A phenylalanine lies in a loop of the thioredoxin from Nautilia, the target considered here, with an asparagine and a second phenylalanine immediately after it.

The target, possibly one domain of the full protein, has the sequence: MKKLFFLLLGVYLFASNLNWYSDYKKAFEVAKKENKYVMVDISKHDCPPCEFMKDTVMSGGDVVKILNSKFVLVEYYADADDIPEKFRKHYFNFTPAILFYTNDGKFITGVYGATSYTHFLEELKKIIKG

The binder is a nanobody whose starting sequence is: QVKLQESGGGLVQPGGSLRLSCASSVPISSFDIMGWYRQAPGKQRELVAGIASGDNTNYADSVKGRFTISRDDAKNTVFLQMNSLTTEDTAVYYCNAPRLQREDVDDYWGQGTQVTVSS

Backbone model:
Amino acid sequence: MKKLFFLLLGVYLFASNLNWYSDYKKAFEVAKKENKYVMVDISKHDCPPCEFMKDTVMSGGDVVKILNSKFVLVEYYADADDIPEKFRKHYFNFTPAILFYTNDGKFITGVYGATSYTHFLEELKKIIKG
Amino acid sequence: QVKLQESGGGLVQPGGSLRLSCASSVPISSFDIMGWYRQAPGKQRELVAGIASGDNTNYADSVKGRFTISRDDAKNTVFLQMNSLTTEDTAVYYCNAPRLQREDVDDYWGQGTQVTVSS
């Protein structure tokens, strides 16, 4: 009973279909190989709008599908990490700030602060249409 | 061609107020974010405030509670209301809009407006 419960909890905890990199150089290498975009999430701890974006907006089925098929994901925490210079000029110190790049490093757009599922999904669709 | 033009700078005593304007030659609704930066002599240019779509705003810690960024889409203008000014606010203030398309060019910047706070 306890053994089976821990297995189910383990599966539940790993049910997320999003894979986050912490090294942007590796993320861009992977994105080039897979012909994907790069999404950079700049958050901080104890940040309700950051948690809403990751736990509610980015957990939605259509968003997860697009993110997994078209994007490589990188995360940084502004209260714990040194934000790479490459991203500092585009995040305007917002937390969350969600920045989108081509796999060769050109800035496309950003989402600044929490936004609705519908708005975020539409931004993703705009990016992949080119 | 996008042009940003700042105005409203000047000389003001400590504790005073100024309102900066940034007029855009194109609709400001076409930008996902716009912001104000400032640069004091001998210092690096620093973010002062940003305003994103949906009127989400953010401020540098040094100006929180004293400065307010806002926008008027009908006037194609972003504003910075600066209250309770101190001599440390003396700088050239720049309006900025990042280029948000897949182009290998720099952000759009205004020419700047001087703000001088002295008694």

That phenylalanine is the target's F92. Numbering is sequential along each chain and follows no antibody scheme. Every structure and every effect on binding described here is computed, and none is measured. Each trial mutates the template, the best design so far, which initially has no reliable placement on the target.

## Trial 1: position 100

Introduced into the template, L100I produces essentially no change in predicted binding. This CDR3 mutation exchanges one hydrophobic isomer for another. Neither version docks convincingly, and the template stays.

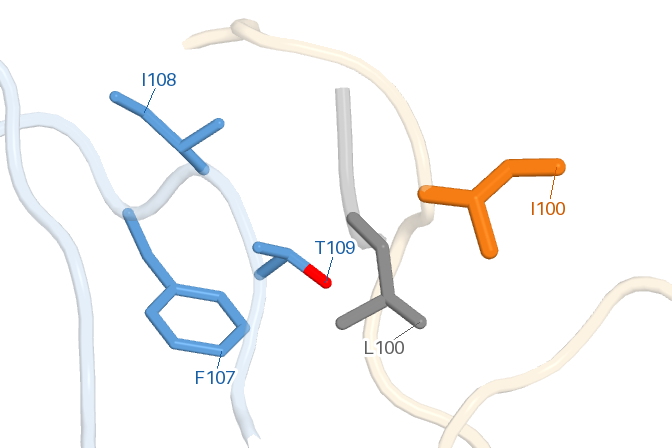
L100I is shown near target F107, I108 and T109, with the old side chain gray, the new one orange and target residues blue. In every panel, a dashed line is a polar contact in that particular model; the text follows the consensus of the predictions, so the two can differ.

## Trial 2: positions 33 and 50

The binder is altered by I33F/G50L, and its modelled grip loosens. The mutations add bulk to CDR1 and CDR2, but without a dependable pose the loss cannot be traced to either. Both are dropped.

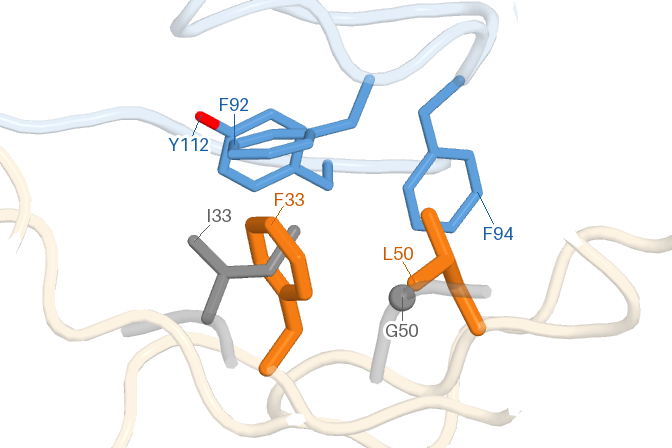
I33F/G50L is shown with target F92, F94 and Y112.

## Trial 3: positions 35 and 100

The variant G35W/L100K loses predicted affinity. A large ring replaces a CDR1 glycine, and a charge replaces a hydrophobic CDR3 side chain. Either could be costly, but the placement remains too uncertain to tell, and neither is kept.

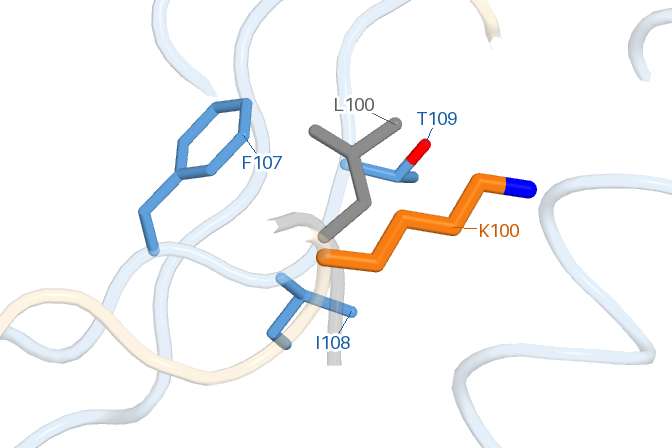
L100K is shown with target F107, I108 and T109.

## Trial 4: positions 32 and 107

The binder bearing D32Y/D107N is predicted to underperform the template. Negative charge is removed from CDR1 and CDR3, with no trustworthy contacts to explain the result. The template keeps its aspartates.

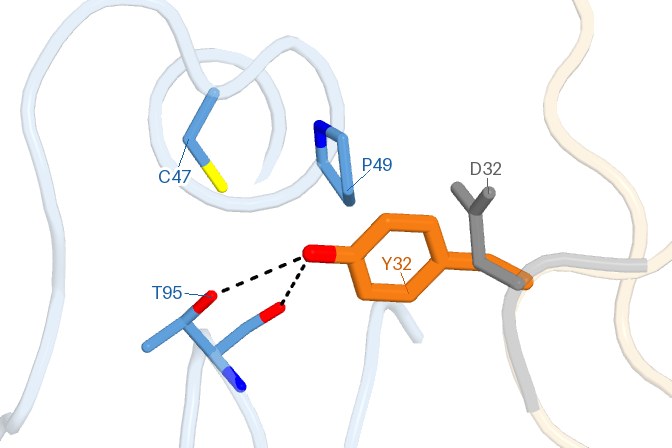
D32Y is shown with target C47, P49 and T95, the old binder being laid onto the new pose.

## Trial 5: position 33

In the template, I33V leaves predicted binding about the same. The CDR1 side chain becomes smaller while remaining branched and hydrophobic. The pose is still unresolved, and isoleucine is retained.

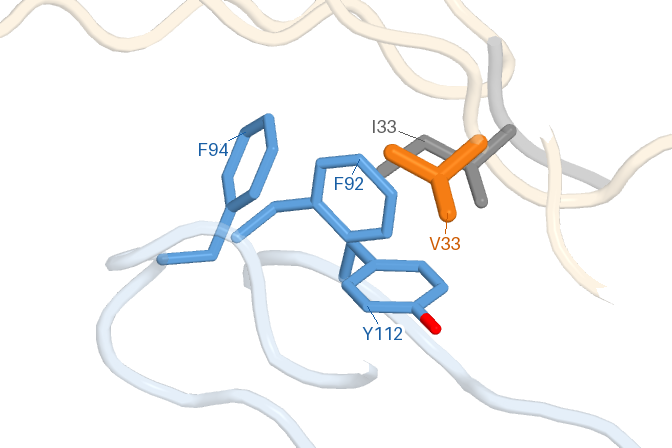
I33V is shown with target F92, F94 and Y112.

## Trial 6: position 103

The binder is altered by E103D, which tightens its modelled grip and gives a new template. This CDR3 mutation shortens the side chain and preserves its charge. A pose now emerges, yet D103 has no consistent contact with the target. The benefit may be indirect, perhaps through the shape of the loop.

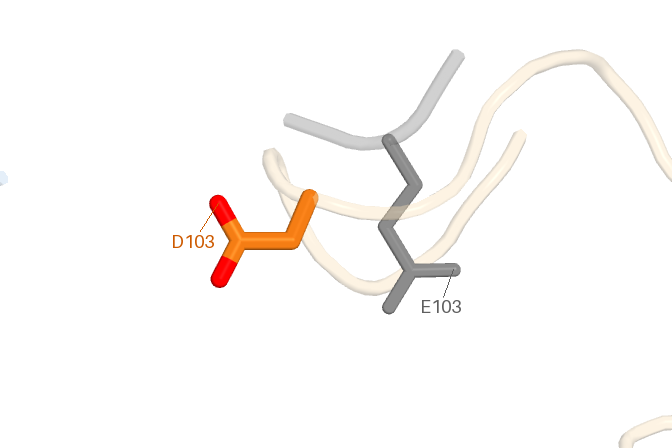
E103D is shown, with no target residue close enough to be drawn.

## Trial 7: positions 56 and 98

The variant N56A/P98I gains predicted affinity and becomes the template. In CDR2, N56 rested against target F94, whereas alanine only grazes F94, Y112 and G113. In CDR3, P98 lay against target F107, whereas isoleucine meets F92.

The pose shifts as well. Binder L100 gains contact with target F107 and Y112, and binder D103 with target K106. Hydrogen bonds from binder D32 to target T109 and from binder Y37 to the backbone of target K89 disappear, as does the proximity of D32 to the like-charged target E123. Better burial of aromatic rings and less repulsion plausibly outweigh the lost bonds, although neither mutation can be credited alone.

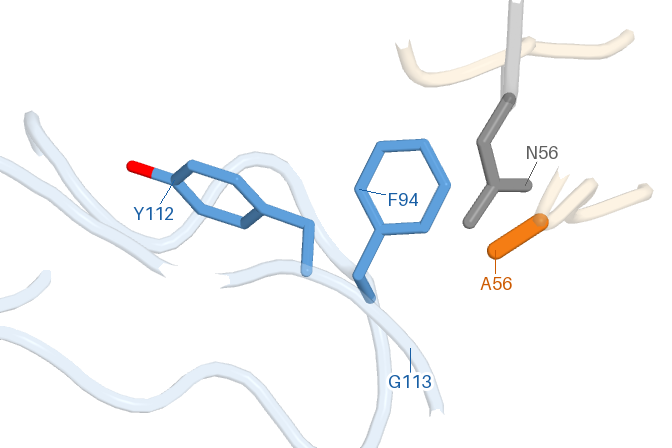
N56A is shown with target F94, Y112 and G113.

## Trial 8: position 58

The binder bearing N58D falls below the template in predicted binding and is discarded. In CDR2, N58 lies against target F94 and hydrogen-bonds to the backbone of F92 and N93. Aspartate keeps the F94 contact but bonds to the T95 backbone instead, while binder A52 reaches target Y112. Asparagine can both donate and accept hydrogen bonds, whereas charged aspartate only accepts, which may explain the poorer fit.

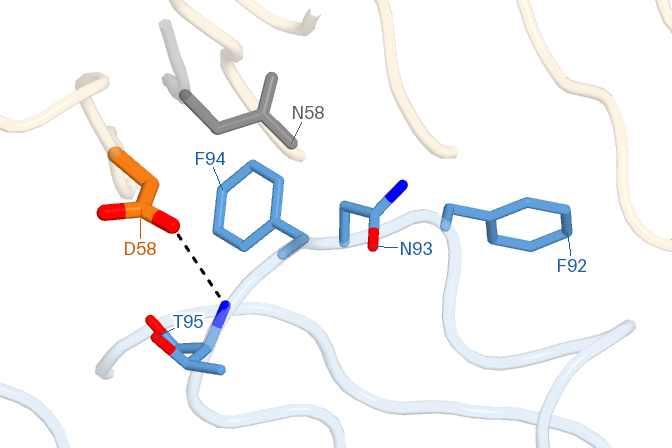
N58D is shown with target F92, N93, F94 and T95.

## Trial 9: positions 100 and 102

Introduced into the template, L100I/R102D produces a large loss in predicted binding, and the pair is rejected. I100 keeps the leucine's contacts with target F92, F107 and Y112. Also in CDR3, R102 lay along target I108, while the shorter, oppositely charged aspartate merely brushes F107. Binder D103 gains a hydrogen bond to the backbone of target F107, but binder N58 loses its bond to target F92. Losing the arginine's reach may contribute, though this trial cannot separate the mutations.

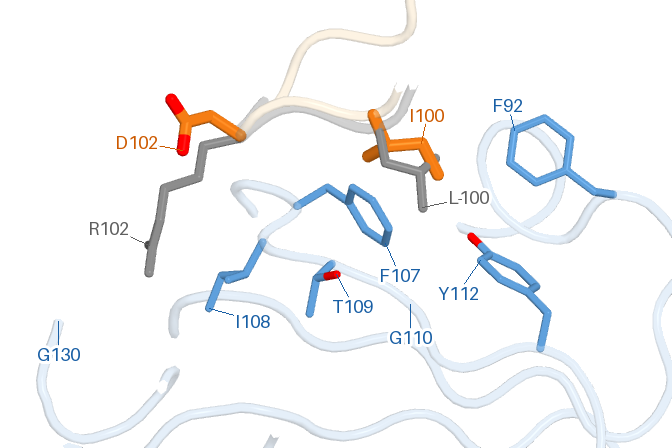
L100I/R102D is shown with target F92, F107, I108, T109, G110, Y112 and G130.

## Trial 10: positions 98 and 100

The binder is altered by I98Q/L100M, and its modelled grip loosens greatly. In the template, both positions touch target F92, and L100 also covers F107 and Y112. With a polar glutamine and a more flexible methionine, no reliable pose remains. The aromatic surface may need compact hydrophobic partners, and the template is unchanged.

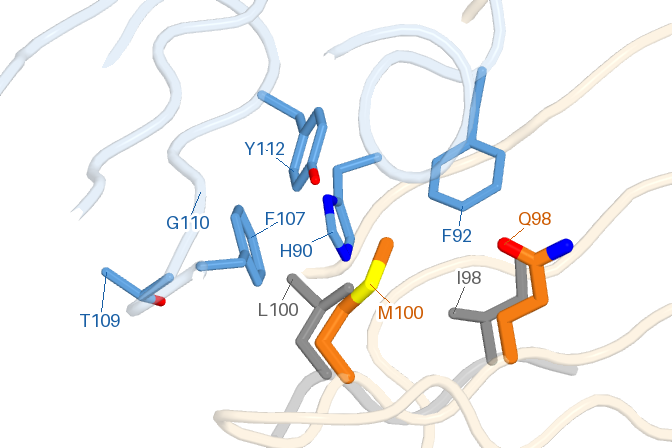
I98Q/L100M is shown with target H90, F92, F107, T109, G110 and Y112.

## Trial 11: positions 58 and 105

The variant N58R/V105I shows a steep fall in predicted affinity and is set aside. Both side chains grow, one replacing the asparagine that bonds to the target backbone, the other a CDR3 valine resting on target F92. The binder no longer docks convincingly. Crowding is possible, but neither mutation can be singled out.

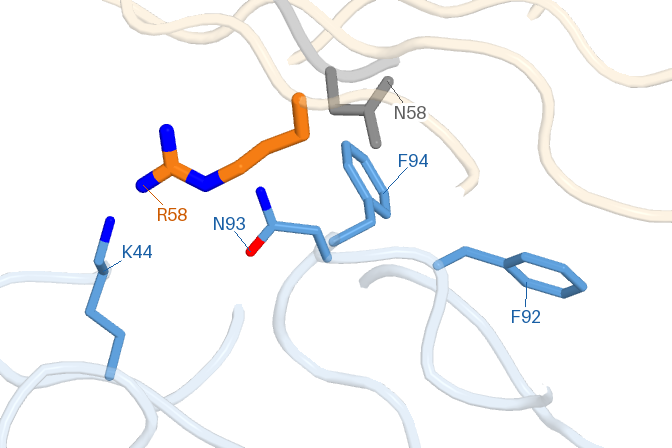
N58R is shown with target K44, F92, N93 and F94.

## Trial 12: positions 98 and 100

The binder bearing I98T/L100H is predicted to perform far worse than the template, which stays. Both replacements are more polar than the residues that covered target F92, F107 and Y112, and the pose again becomes uncertain. Together with trial 10, this suggests that the pair needs its hydrophobic character, without showing which position matters more.

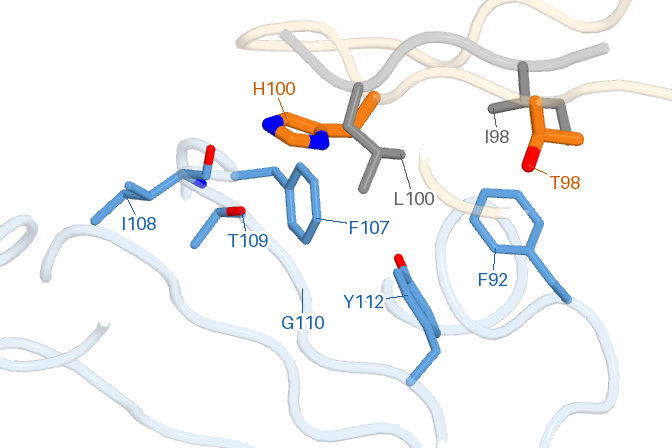
I98T/L100H is shown with target F92, F107, I108, T109, G110 and Y112.

## Trial 13: position 100

Placed alone in the current template, L100I lowers predicted binding and is not kept. Isoleucine holds target F107 and Y112 but exchanges F92 for T109. The mutation was neutral before a pose formed, so branching next to the backbone may matter once the side chain must fit a surface. The loss is smaller than in trial 9, implying that R102D added to the cost there.

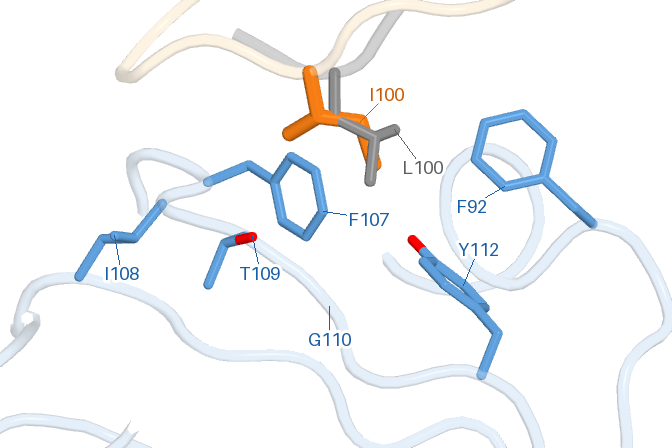
L100I is shown with target F92, F107, I108, T109, G110 and Y112.

## Trial 14: position 58

The binder is altered by N58Y, which weakens its modelled grip. Tyrosine lies against target N93 and F94, but the hydrogen bonds to the F92 and N93 backbone are gone. As with aspartate, other contacts apparently fail to compensate, and asparagine stays.

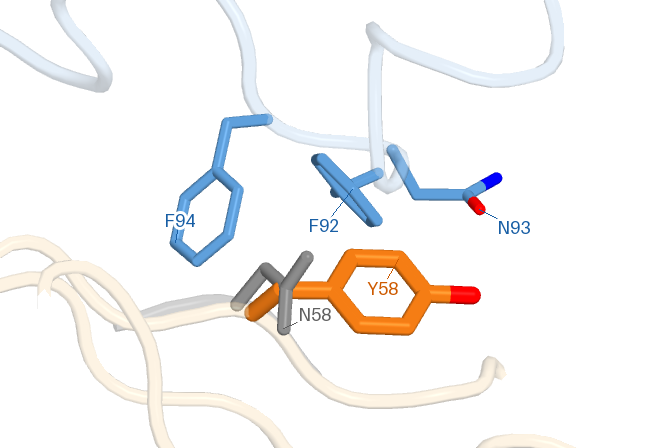
N58Y is shown with target F92, N93 and F94.

## Trial 15: position 105

The variant V105P rises in predicted affinity and becomes the template. Valine touched target F92, whereas proline sits against H90 in a target helix. Binder D104 forms a salt bridge with target K89, and binder D103 leaves target K106. Proline restricts the backbone and may hold CDR3 in a shape that presents D104 to the lysine.

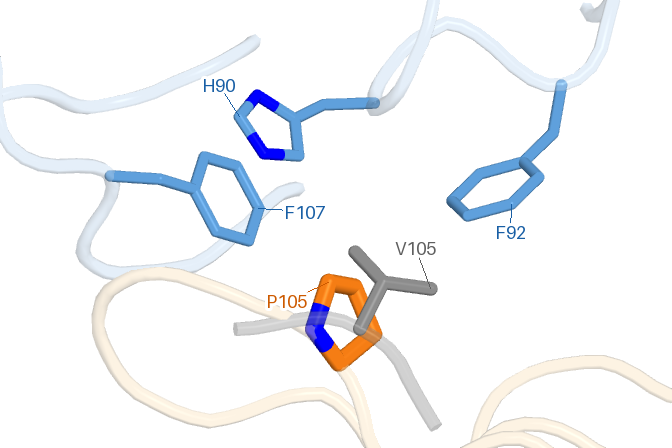
V105P is shown with target H90, F92 and F107.

## Trial 16: positions 58 and 100

The binder bearing N58D/L100I is predicted to underperform the template, and neither mutation is kept. D58 gains a salt bridge with target K44 and a hydrogen bond to the T95 backbone, retaining F94 but losing the backbone bonds to F92 and N93. I100 keeps target F107 and Y112 while trading G110 for F92.

Elsewhere, binder A52 reaches target Y112, binder A56 moves from target F94 to G113, and binder D103 loses its backbone pairing with target F107. Each mutation was unfavorable alone on the previous template, and the new salt bridge does not rescue the combination.

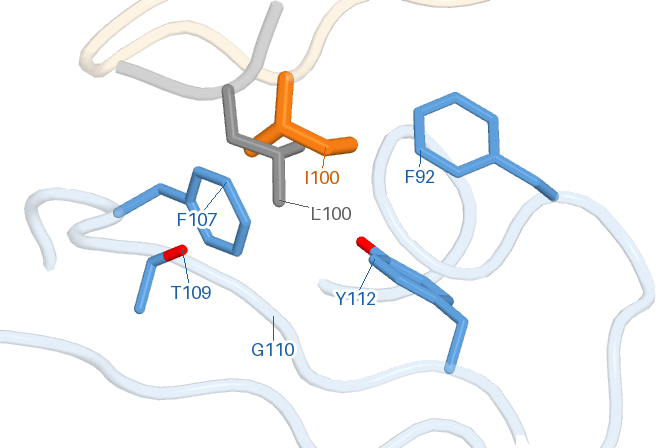
L100I is shown with target F92, F107, T109, G110 and Y112.

## What the target asks of a binder

The best design carries N56A/P98I/E103D/V105P and has the sequence: QVKLQESGGGLVQPGGSLRLSCASSVPISSFDIMGWYRQAPGKQRELVAGIASGDATNYADSVKGRFTISRDDAKNTVFLQMNSLTTEDTAVYYCNAIRLQRDDPDDYWGQGTQVTVSS

It is predicted to bind far better than the starting design, with moderate confidence in the modelled interface.

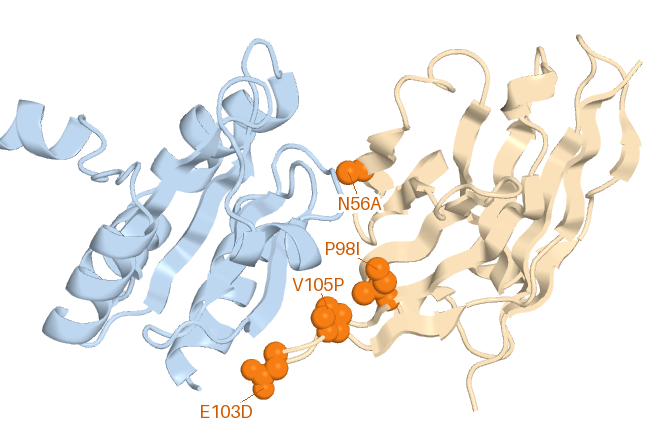
The final complex is shown with the target pale blue, the binder pale orange and side chains that differ from the start as orange spheres.

The predictions favor hydrophobic cover for the target's aromatic residues. Binder I33 meets F92, F94 and Y112, I98 meets F92, and L100 lies across F107, G110 and Y112, where leucine is preferred to isoleucine. The binder's small A52 and A56 adjoin target F94, and its framework L47 touches target N93.

The polar preferences are also specific. Binder position 58 favors asparagine, bonded to the backbone of target F92 and N93. In CDR3, the long R102 lies along target I108, and D103 makes backbone hydrogen bonds with target H90 and F107. The acidic D104 pairs with target K89, while the rigid P105 rests on target H90.

The predictions disfavor aspartate or tyrosine at binder position 58 and isoleucine at 100. They also argue against aspartate at 102, a more polar pair at 98 and 100, and enlarging 58 and 105 together, although these cautions rest on combined mutations.